Side-chain substitutions in a minibinder against ladderlectin

The target is the C-type lectin domain of ladderlectin from Oncorhynchus mykiss.

Target sequence: GSRCFMFVETARSWPLAERHCVSLGANLASVHSSAEYQFLQEVVASKTGGFSTPWIGGFDAVQDRLWFWSDGSEFDYQNWKKGEPNNSGGREPCIVINWRDEYRWNDINCGNSFPSGVLQ

Starting binder sequence: SDAAMKAKLLDIFRRLLPELISKHPSFKGKLKDLQKKLEEMAKSKMTFREVFFRFKDELDKVDPNGEFGITLAPYDDDNN

Predicted structure:
């Protein structure tokens, strides 16, 4: 199958980023393979302007450690940084990618502001 | 289907357009022209893939410096 990504540099909190995607008829991106993740990283990565740690659509706000994609697809791929998700501070039910020097996933408080990828 | 995906792309851009014009008023004319081009391509016999790549090229011409802060990228796990 074909998928299309749209990377949006405007930083928003996770719920506002998802709401913005929904207002466009889309959702924050789901990731289902290492190839798909690598492609998403290539779309968002920049060696000349610094790092980008965008939101993706994963959340476990309803039940800790039970992850969902906001687009309703199966949560069948994970790429957590070692030791993550750790739910640091007890309220980190949202996912950013390219976290720090490992460039993997981190769970983080949904109120932080990060850019987003939009999946059609 | 090609028709459904073309309609989806058009709907996304139609909804995005007011935000882009609000943030970048000097681009209003070019953005309206781009919307017209997408509407015509969506009605045509072009496949979704043809429409997407042509639209991406036209968008890049309108915003060569990336001022809109958006990047379109197709993924096909069969072909990359």
């Amino acid at each position: 199958g074909s998928r299309c990504f749209m990377f949006v540099e405007t930083a928003r909190s996770w719920p506002l980023a998802e709401r913005h995607c929904v207002s466009l008829g889309a959702n924050l991106a789901s990731v289902h393979s290492s190839a798909e993740y690598q492609f998403l990283q290539e779309v968002v990565a920049s060696k000349t302007g610094g790092f980008s740690t965008p939101w993706i659509g994963g959340f476990d706000a309803v039940q800790d450690r039970l992850w969902f994609w906001s687009d309703g697809s199966e949560f069948d791929y994970q790429n957590w940084k070692k030791g993550e998700p750790n739910n640091s501070g007890g309220r980190e039910p949202c996912i950013v990618i390219n976290w720090r020097d490992e460039y993997r996933w981190n769970d983080i408080n949904c109120g932080n502001s990060f850019p987003s990828g939009v999946l059609q | 289907s090609d028709a459904a995906m073309k309609a989806k792309l058009l709907d996304i851009f139609r909804r995005l357009l007011p935000e882009l014009i609000s943030k970048h008023p000097s681009f209003k004319g070019k953005l309206k022209d781009l919307q017209k081009k997408l509407e015509e391509m969506a009605k045509s016999k072009m496949t979704f893939r043809e429409v997407f790549f042509r639209f991406k090229d036209e968008l890049d011409k309108v915003d060569p410096n990336g001022e809109f802060g958006i990047t379109l990228a197709p993924y096909d796990d069969d072909n990359n």

All structures here are computed, and every effect on binding is a prediction that has not been checked by experiment.

The first candidate carries R15Y in the binder's first helix and is predicted to diminish binding sharply. The original arginine hydrogen-bonds to the backbone of target S23 and rests against target L24. With tyrosine, the binder cannot be placed reliably, so the new contacts are unknown. A rigid ring may fit poorly where a flexible chain lay. The starting sequence remains the working design.

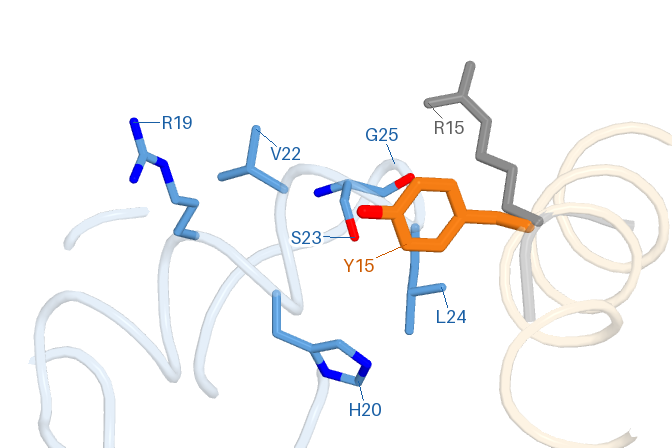
R15Y is overlaid on the earlier design near target S23 and L24, with the old side chain gray, the new one orange and target residues blue. These views use one predicted model apiece and draw its polar contacts as dashes; only those that persist from model to model count as bonds in the text.

The next candidate combines F52Y in the third helix, I70R in the binder's strand and D76E in the following loop, and is computed to be strongly unfavorable. In the working design, F52 covers target C4 and I70 lies against target M6 and V8, while D76 only grazes the target. The candidate has no dependable modeled position. Adding a hydroxyl and a charge at nonpolar contacts is a plausible cause, but no substitution is isolated, and none is kept.

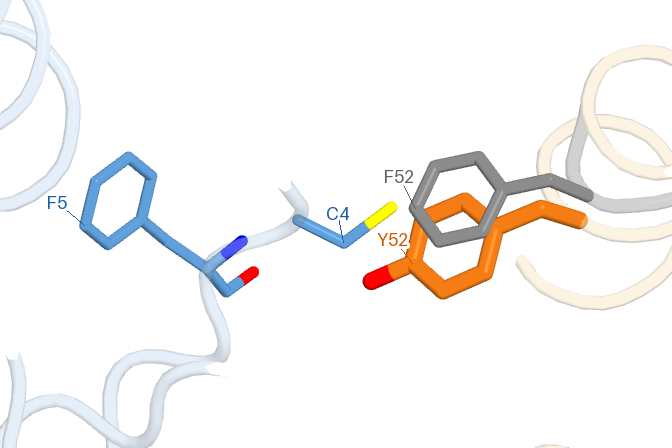
F52Y is overlaid on the earlier design beside target C4 and F5.

K8S, in the first helix, is predicted to be harmless. Serine keeps the contact with target Q120 but gives up lysine's hydrogen bond to the backbone of target G25. Elsewhere, binder M5 gains contact with target S2 and R3, and binder F48 leaves target C4. The lysine's bond appears dispensable, but with no gain the working design stays as it is.

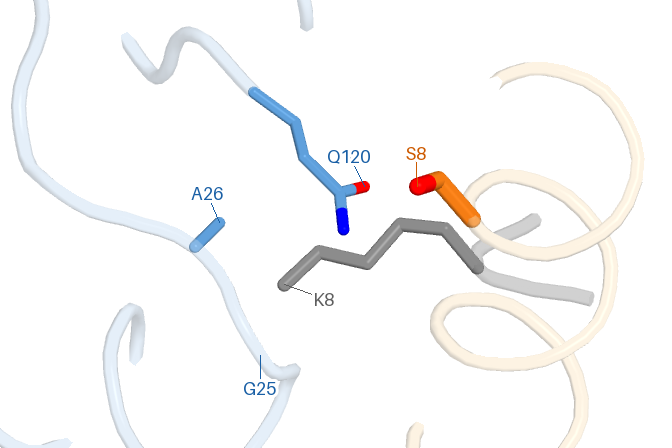
K8S is shown with target G25, A26 and Q120.

G69A, in the loop leading into the strand, is computed to be neutral. The backbone hydrogen bond to target E9 persists, and the added methyl group touches that residue. Other contacts shift in both directions, including the loss of binder K8's bond to target G25. There seems to be room for a small side chain but no reward, and glycine stays.

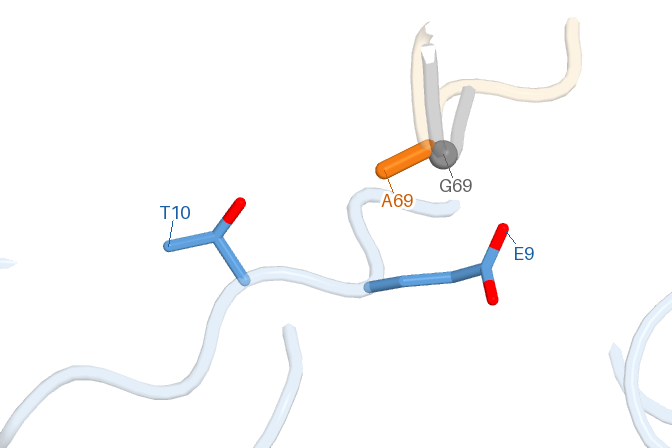
G69A is shown beside target E9 and T10.

Predicted binding is essentially unchanged by Y75L, at the end of the strand. Tyrosine spreads across target F5, A35, E36 and F39, whereas leucine meets target R3, F39 and L119. Both make the backbone hydrogen bond to target R3, suggesting that the strand can hold here without an aromatic ring. The substitution is not adopted.

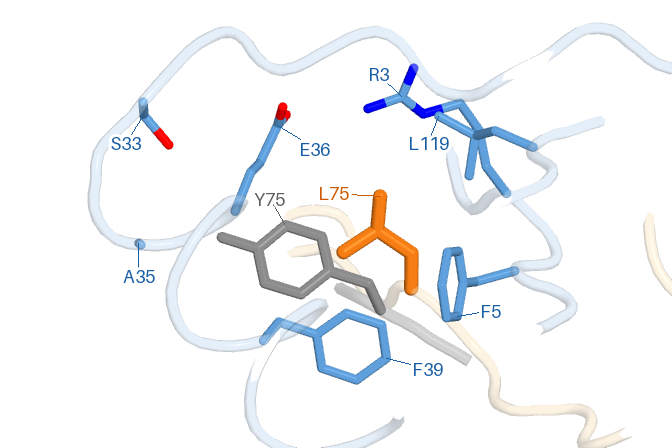
Y75L is shown among target R3, F5, A35, E36, F39 and L119.

Together, L16R, G69W and Y75L are predicted to be harmful. Binder L16, in the first helix, normally leans on target L24, while positions 69 and 75 bond to the target backbone. No trustworthy arrangement emerges for the new complex. Since Y75L alone is tolerated, suspicion falls on the charge at 16 or the bulk at 69. The set is discarded.

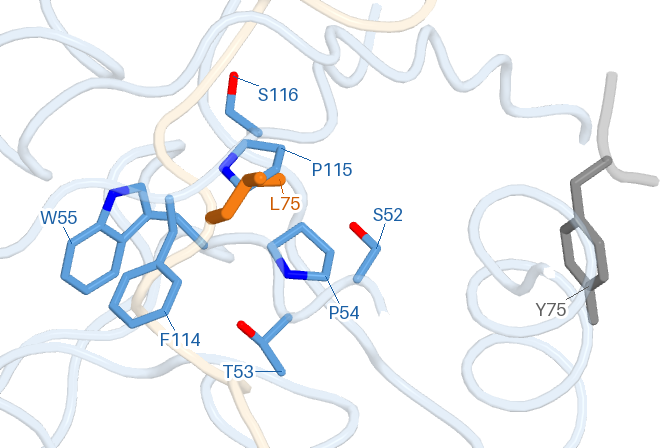
Y75L is overlaid on the earlier design, with target residues including P54, W55 and F114 drawn.

P74M, within the strand, is predicted to boost binding greatly. Proline only brushes target R3, C4 and F39, while methionine settles against target S2 and C4. Its long, flexible side chain probably fills space that proline leaves open. Proline also lacks an amide hydrogen and restricts the backbone, so removing it may help the strand pair with the target. This candidate becomes the working design.

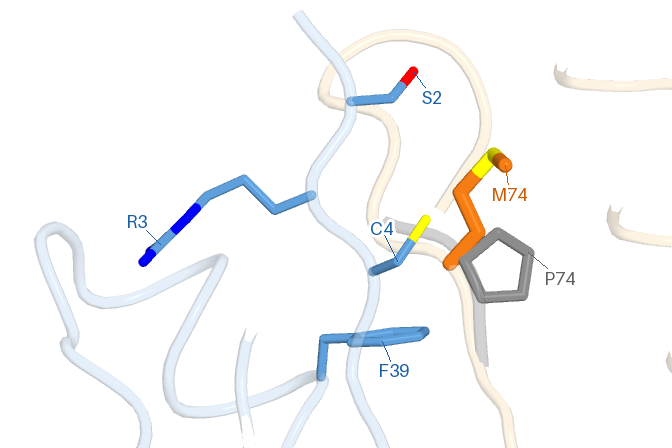
P74M is shown with target S2, R3, C4 and F39.

A candidate with R15N, H24F and Y75E is computed to be unfavorable. Binder N15 still touches target L24, and its hydrogen bond moves from the backbone of target S23 to that of L24. Binder position 24, in a loop, has no consistent target contact before or after. Binder E75 keeps its backbone bond but loses target F5 and A35 and brings a negative charge near target E36. Repulsion could contribute, though the effects cannot be separated. None is carried forward.

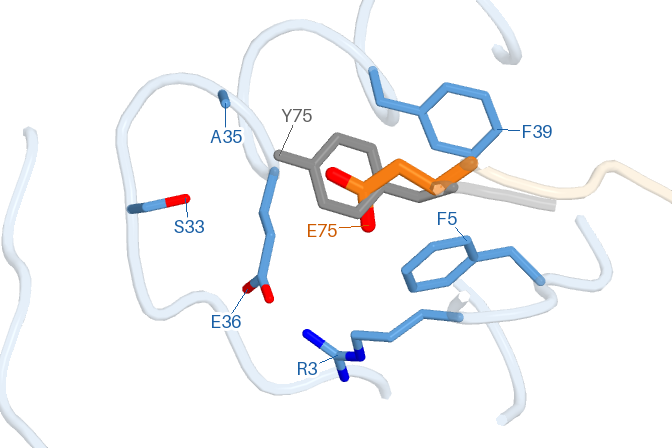
Y75E is shown near target R3, F5, A35, E36 and F39.

K23D, in the first helix, makes no appreciable difference to predicted binding. Lysine sits close to the likewise positive target R12. Aspartate removes that pairing but forms no lasting contact of its own, which suggests a peripheral position. The working design keeps lysine.

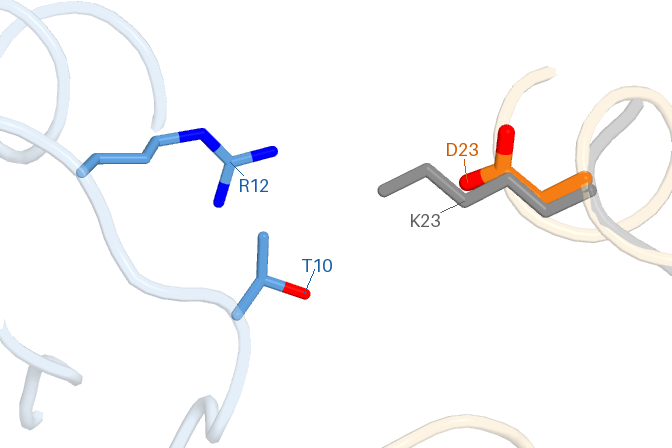
K23D is shown with target T10 and R12.

The combination of E19Q, G69H and N80W is predicted to diminish binding. In the first helix, E19 forms a salt bridge with target R12 and both touches and hydrogen-bonds to target H20. Glutamine retains only the hydrogen bond, and binder R15 also loses its bond to target S23. Binder H69 adds contact with target E9, and the terminal W80 with target A35. These gains may fail to offset a loosened helix, and the candidate is dropped.

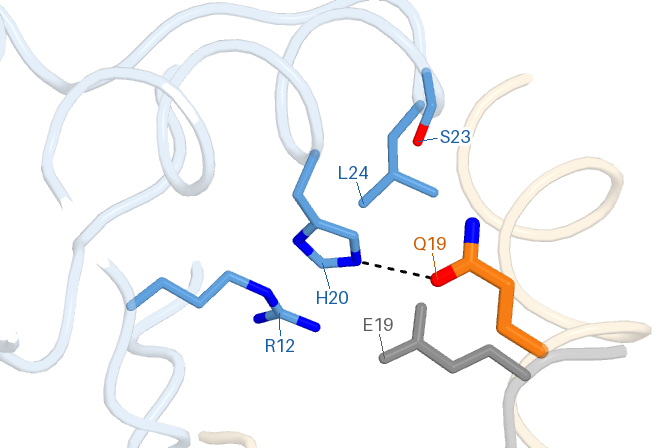
E19Q is shown with target R12, H20, S23 and L24.

On its own, R15N is predicted to be harmless. Asparagine stays against target L24 and bonds to its backbone in place of that of target S23. Binder position 15 thus seems to need no positive charge, and the earlier setback involving R15N more likely reflects H24F, Y75E or the combination. Arginine is retained.

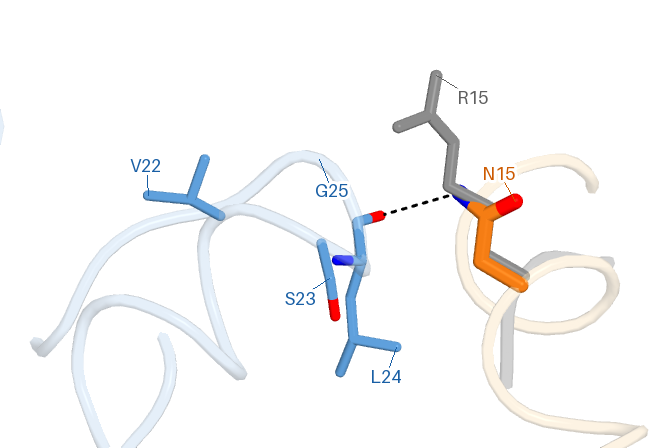
R15N is shown beside target V22, S23, L24 and G25.

G69R, T71S and A73G, in and just before the strand, are computed to be unfavorable as a group. All three positions keep their backbone bonds. Binder R69 adds a salt bridge to target E9, and binder S71 adds contacts with target F7 and K47 and hydrogen bonds to target V43 and S46. Glycine at 73, however, loses alanine's contact with target F39 and V43. That lost nonpolar contact and a floppier strand may outweigh the additions. The working design is unchanged.

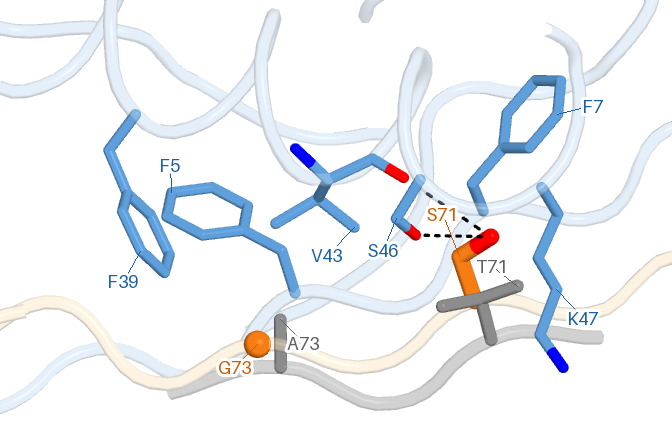
T71S and A73G are shown with target F5, F7, F39, V43, S46 and K47.

Next come K8N, G69P and L72I, which together are predicted to be harmful. Binder N8 loses the bond to target G25, P69 preserves the backbone bond to target E9, and I72 touches target M6 as leucine did. Binder G66 and F68 gain hydrogen bonds to target K47, while binder E19 no longer lies against target H20. These contacts do not clearly explain the result, and the set is left behind.

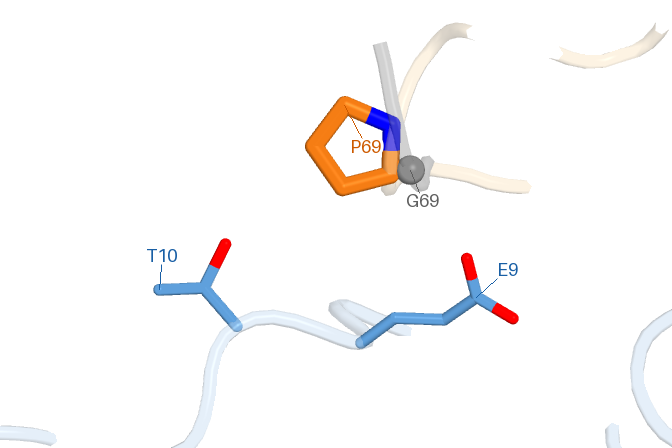
G69P is shown next to target E9 and T10.

K8Q is computed to be neutral. Glutamine only skims target G25 and Q120, without lysine's hydrogen bond. As with serine at this position, losing the bond appears to cost little. Lysine stays.

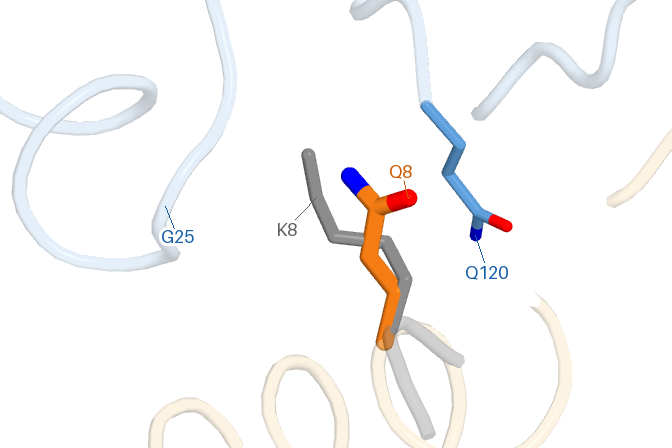
K8Q is shown with target G25 and Q120.

Combining L16V, E19K and G69A is predicted to diminish binding severely. Binder V16 still reaches target L24, and A69 touches target E9 as it did when tolerated alone. Binder K19 lies against target H20 and L24 but loses both the salt bridge to target R12 and the hydrogen bond to H20, and binder I12 loses target L24. Charge reversal near an arginine is a likely cause, although the smaller valine may contribute. The candidate is rejected.

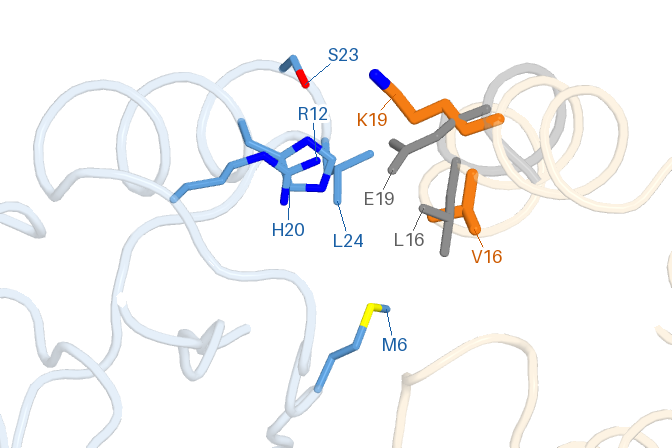
E19K and L16V are shown with target M6, R12, H20, S23 and L24.

Combining I12V and P18A, both in the first helix, with Y75E is predicted to be helpful. Binder V12 keeps target Q120 but loses target L24, and E75 again sits near the like-charged target E36 with its backbone bond intact. Binder K8 and L16 lose contacts, and even the salt bridge from binder E19 to target R12 disappears, so the contacts do not explain the gain. Position 18 stays clear of the target, but replacing proline with helix-friendly alanine may steady the helix. All three substitutions enter the working design.

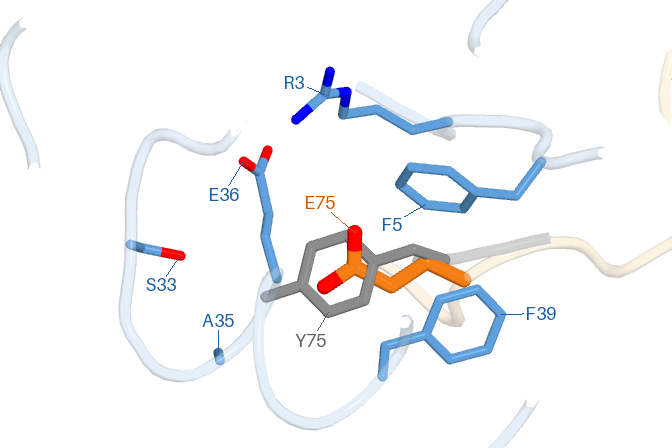
Y75E is shown among target R3, F5, A35, E36 and F39.

In this new background, R15N leaves predicted binding about the same. Its hydrogen bond again moves from the backbone of target S23 to that of target L24. Binder V12 gains contact with target L24 and G25, while binder M74 loses target C4. The exchange appears even, and arginine remains.

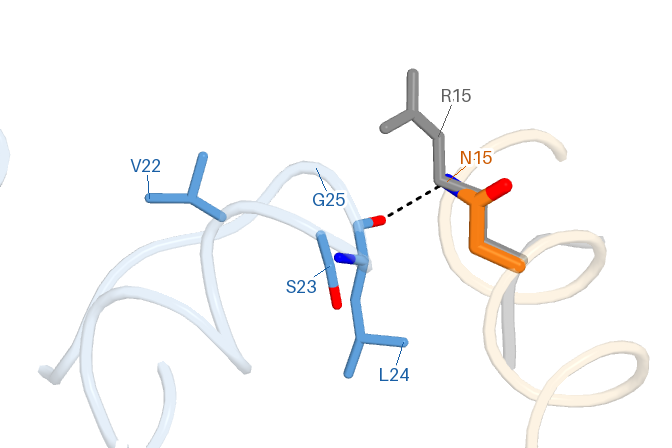
R15N is shown with target S23, L24 and G25.

A candidate carrying F13Y, F48K and P64A is computed to be favorable. In the third helix, F48 gives up contact with target C4 as the new lysine hydrogen-bonds to the backbone of target S2. Binder L9 now meets target C4, while binder M74 leaves it. Position 13, in the first helix, scarcely reaches target Q120 with either ring, and loop position 64 makes no regular contact. The new bond and the rearrangement around C4 may account for the gain, though no substitution is isolated. All three join the working design.

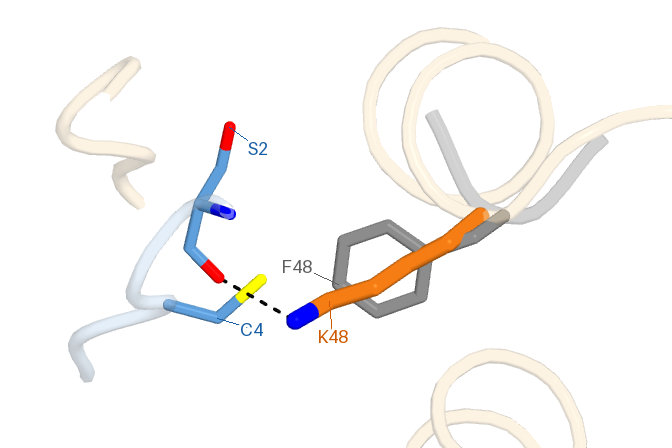
F48K is shown beside target S2 and C4.

A candidate carrying K48R, F52I and I70V is predicted to be harmful. Arginine loses lysine's bond to target S2. Binder I52 still touches target C4, but binder L9 no longer does, and the shorter V70 keeps target M6 while losing target V8. Each change preserves charge or nonpolar character, so shape and reach seem to matter here. None is kept.

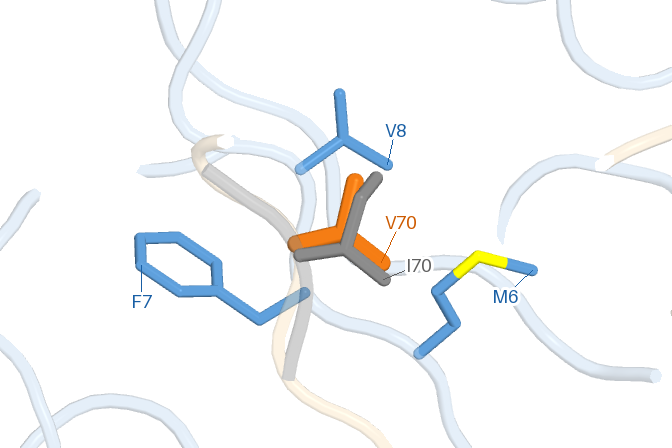
I70V is shown with target M6, F7 and V8.

The best design overall carries I12V, F13Y, P18A, F48K, P64A, P74M and Y75E. It is predicted to bind far better than the starting design, and its interface is modeled with confidence.

Final binder sequence: SDAAMKAKLLDVYRRLLAELISKHPSFKGKLKDLQKKLEEMAKSKMTKREVFFRFKDELDKVDANGEFGITLAMEDDDNN

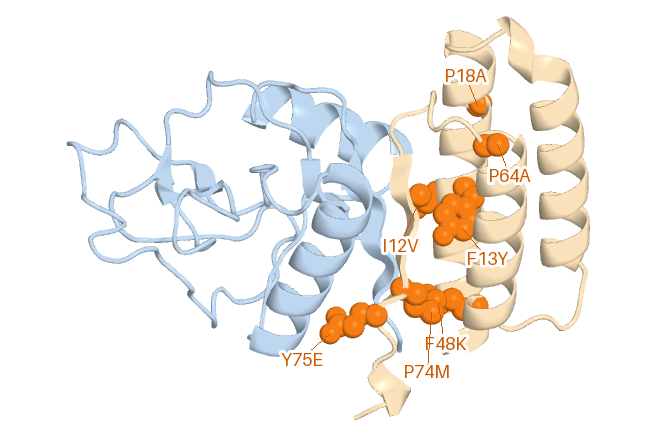
The whole final complex is shown with the target pale blue, the binder pale orange and the side chains that differ from the start as orange spheres.

The predictions favor a binder that lays a strand alongside the target's own, with backbone hydrogen bonds from binder positions 69, 71, 73 and 75 to target E9, F7, F5 and R3. Nonpolar side chains support this pairing: binder I70 and L72 on target M6, I70 also on target V8, and A73 against target F39 and V43. Methionine in place of proline at 74 is the only substitution computed to give a large gain by itself, whereas position 75 needs no aromatic ring.

Around the strand, the predictions favor nonpolar binder L9 and F52 over target C4 and, as part of a group of changes, a lysine at 48 that reaches the backbone of target S2. The first helix fares best with a nonpolar residue at 12 and arginine or asparagine at 15, both against target L24, and with glutamate at 19 beside target H20. Binder positions 8 and 23 are forgiving. The clearest thing to avoid is tyrosine at 15. Combined substitutions also argue, less certainly, against positive charge at 16, 19 or 70, proline at 18, and smaller side chains at 70 or 73.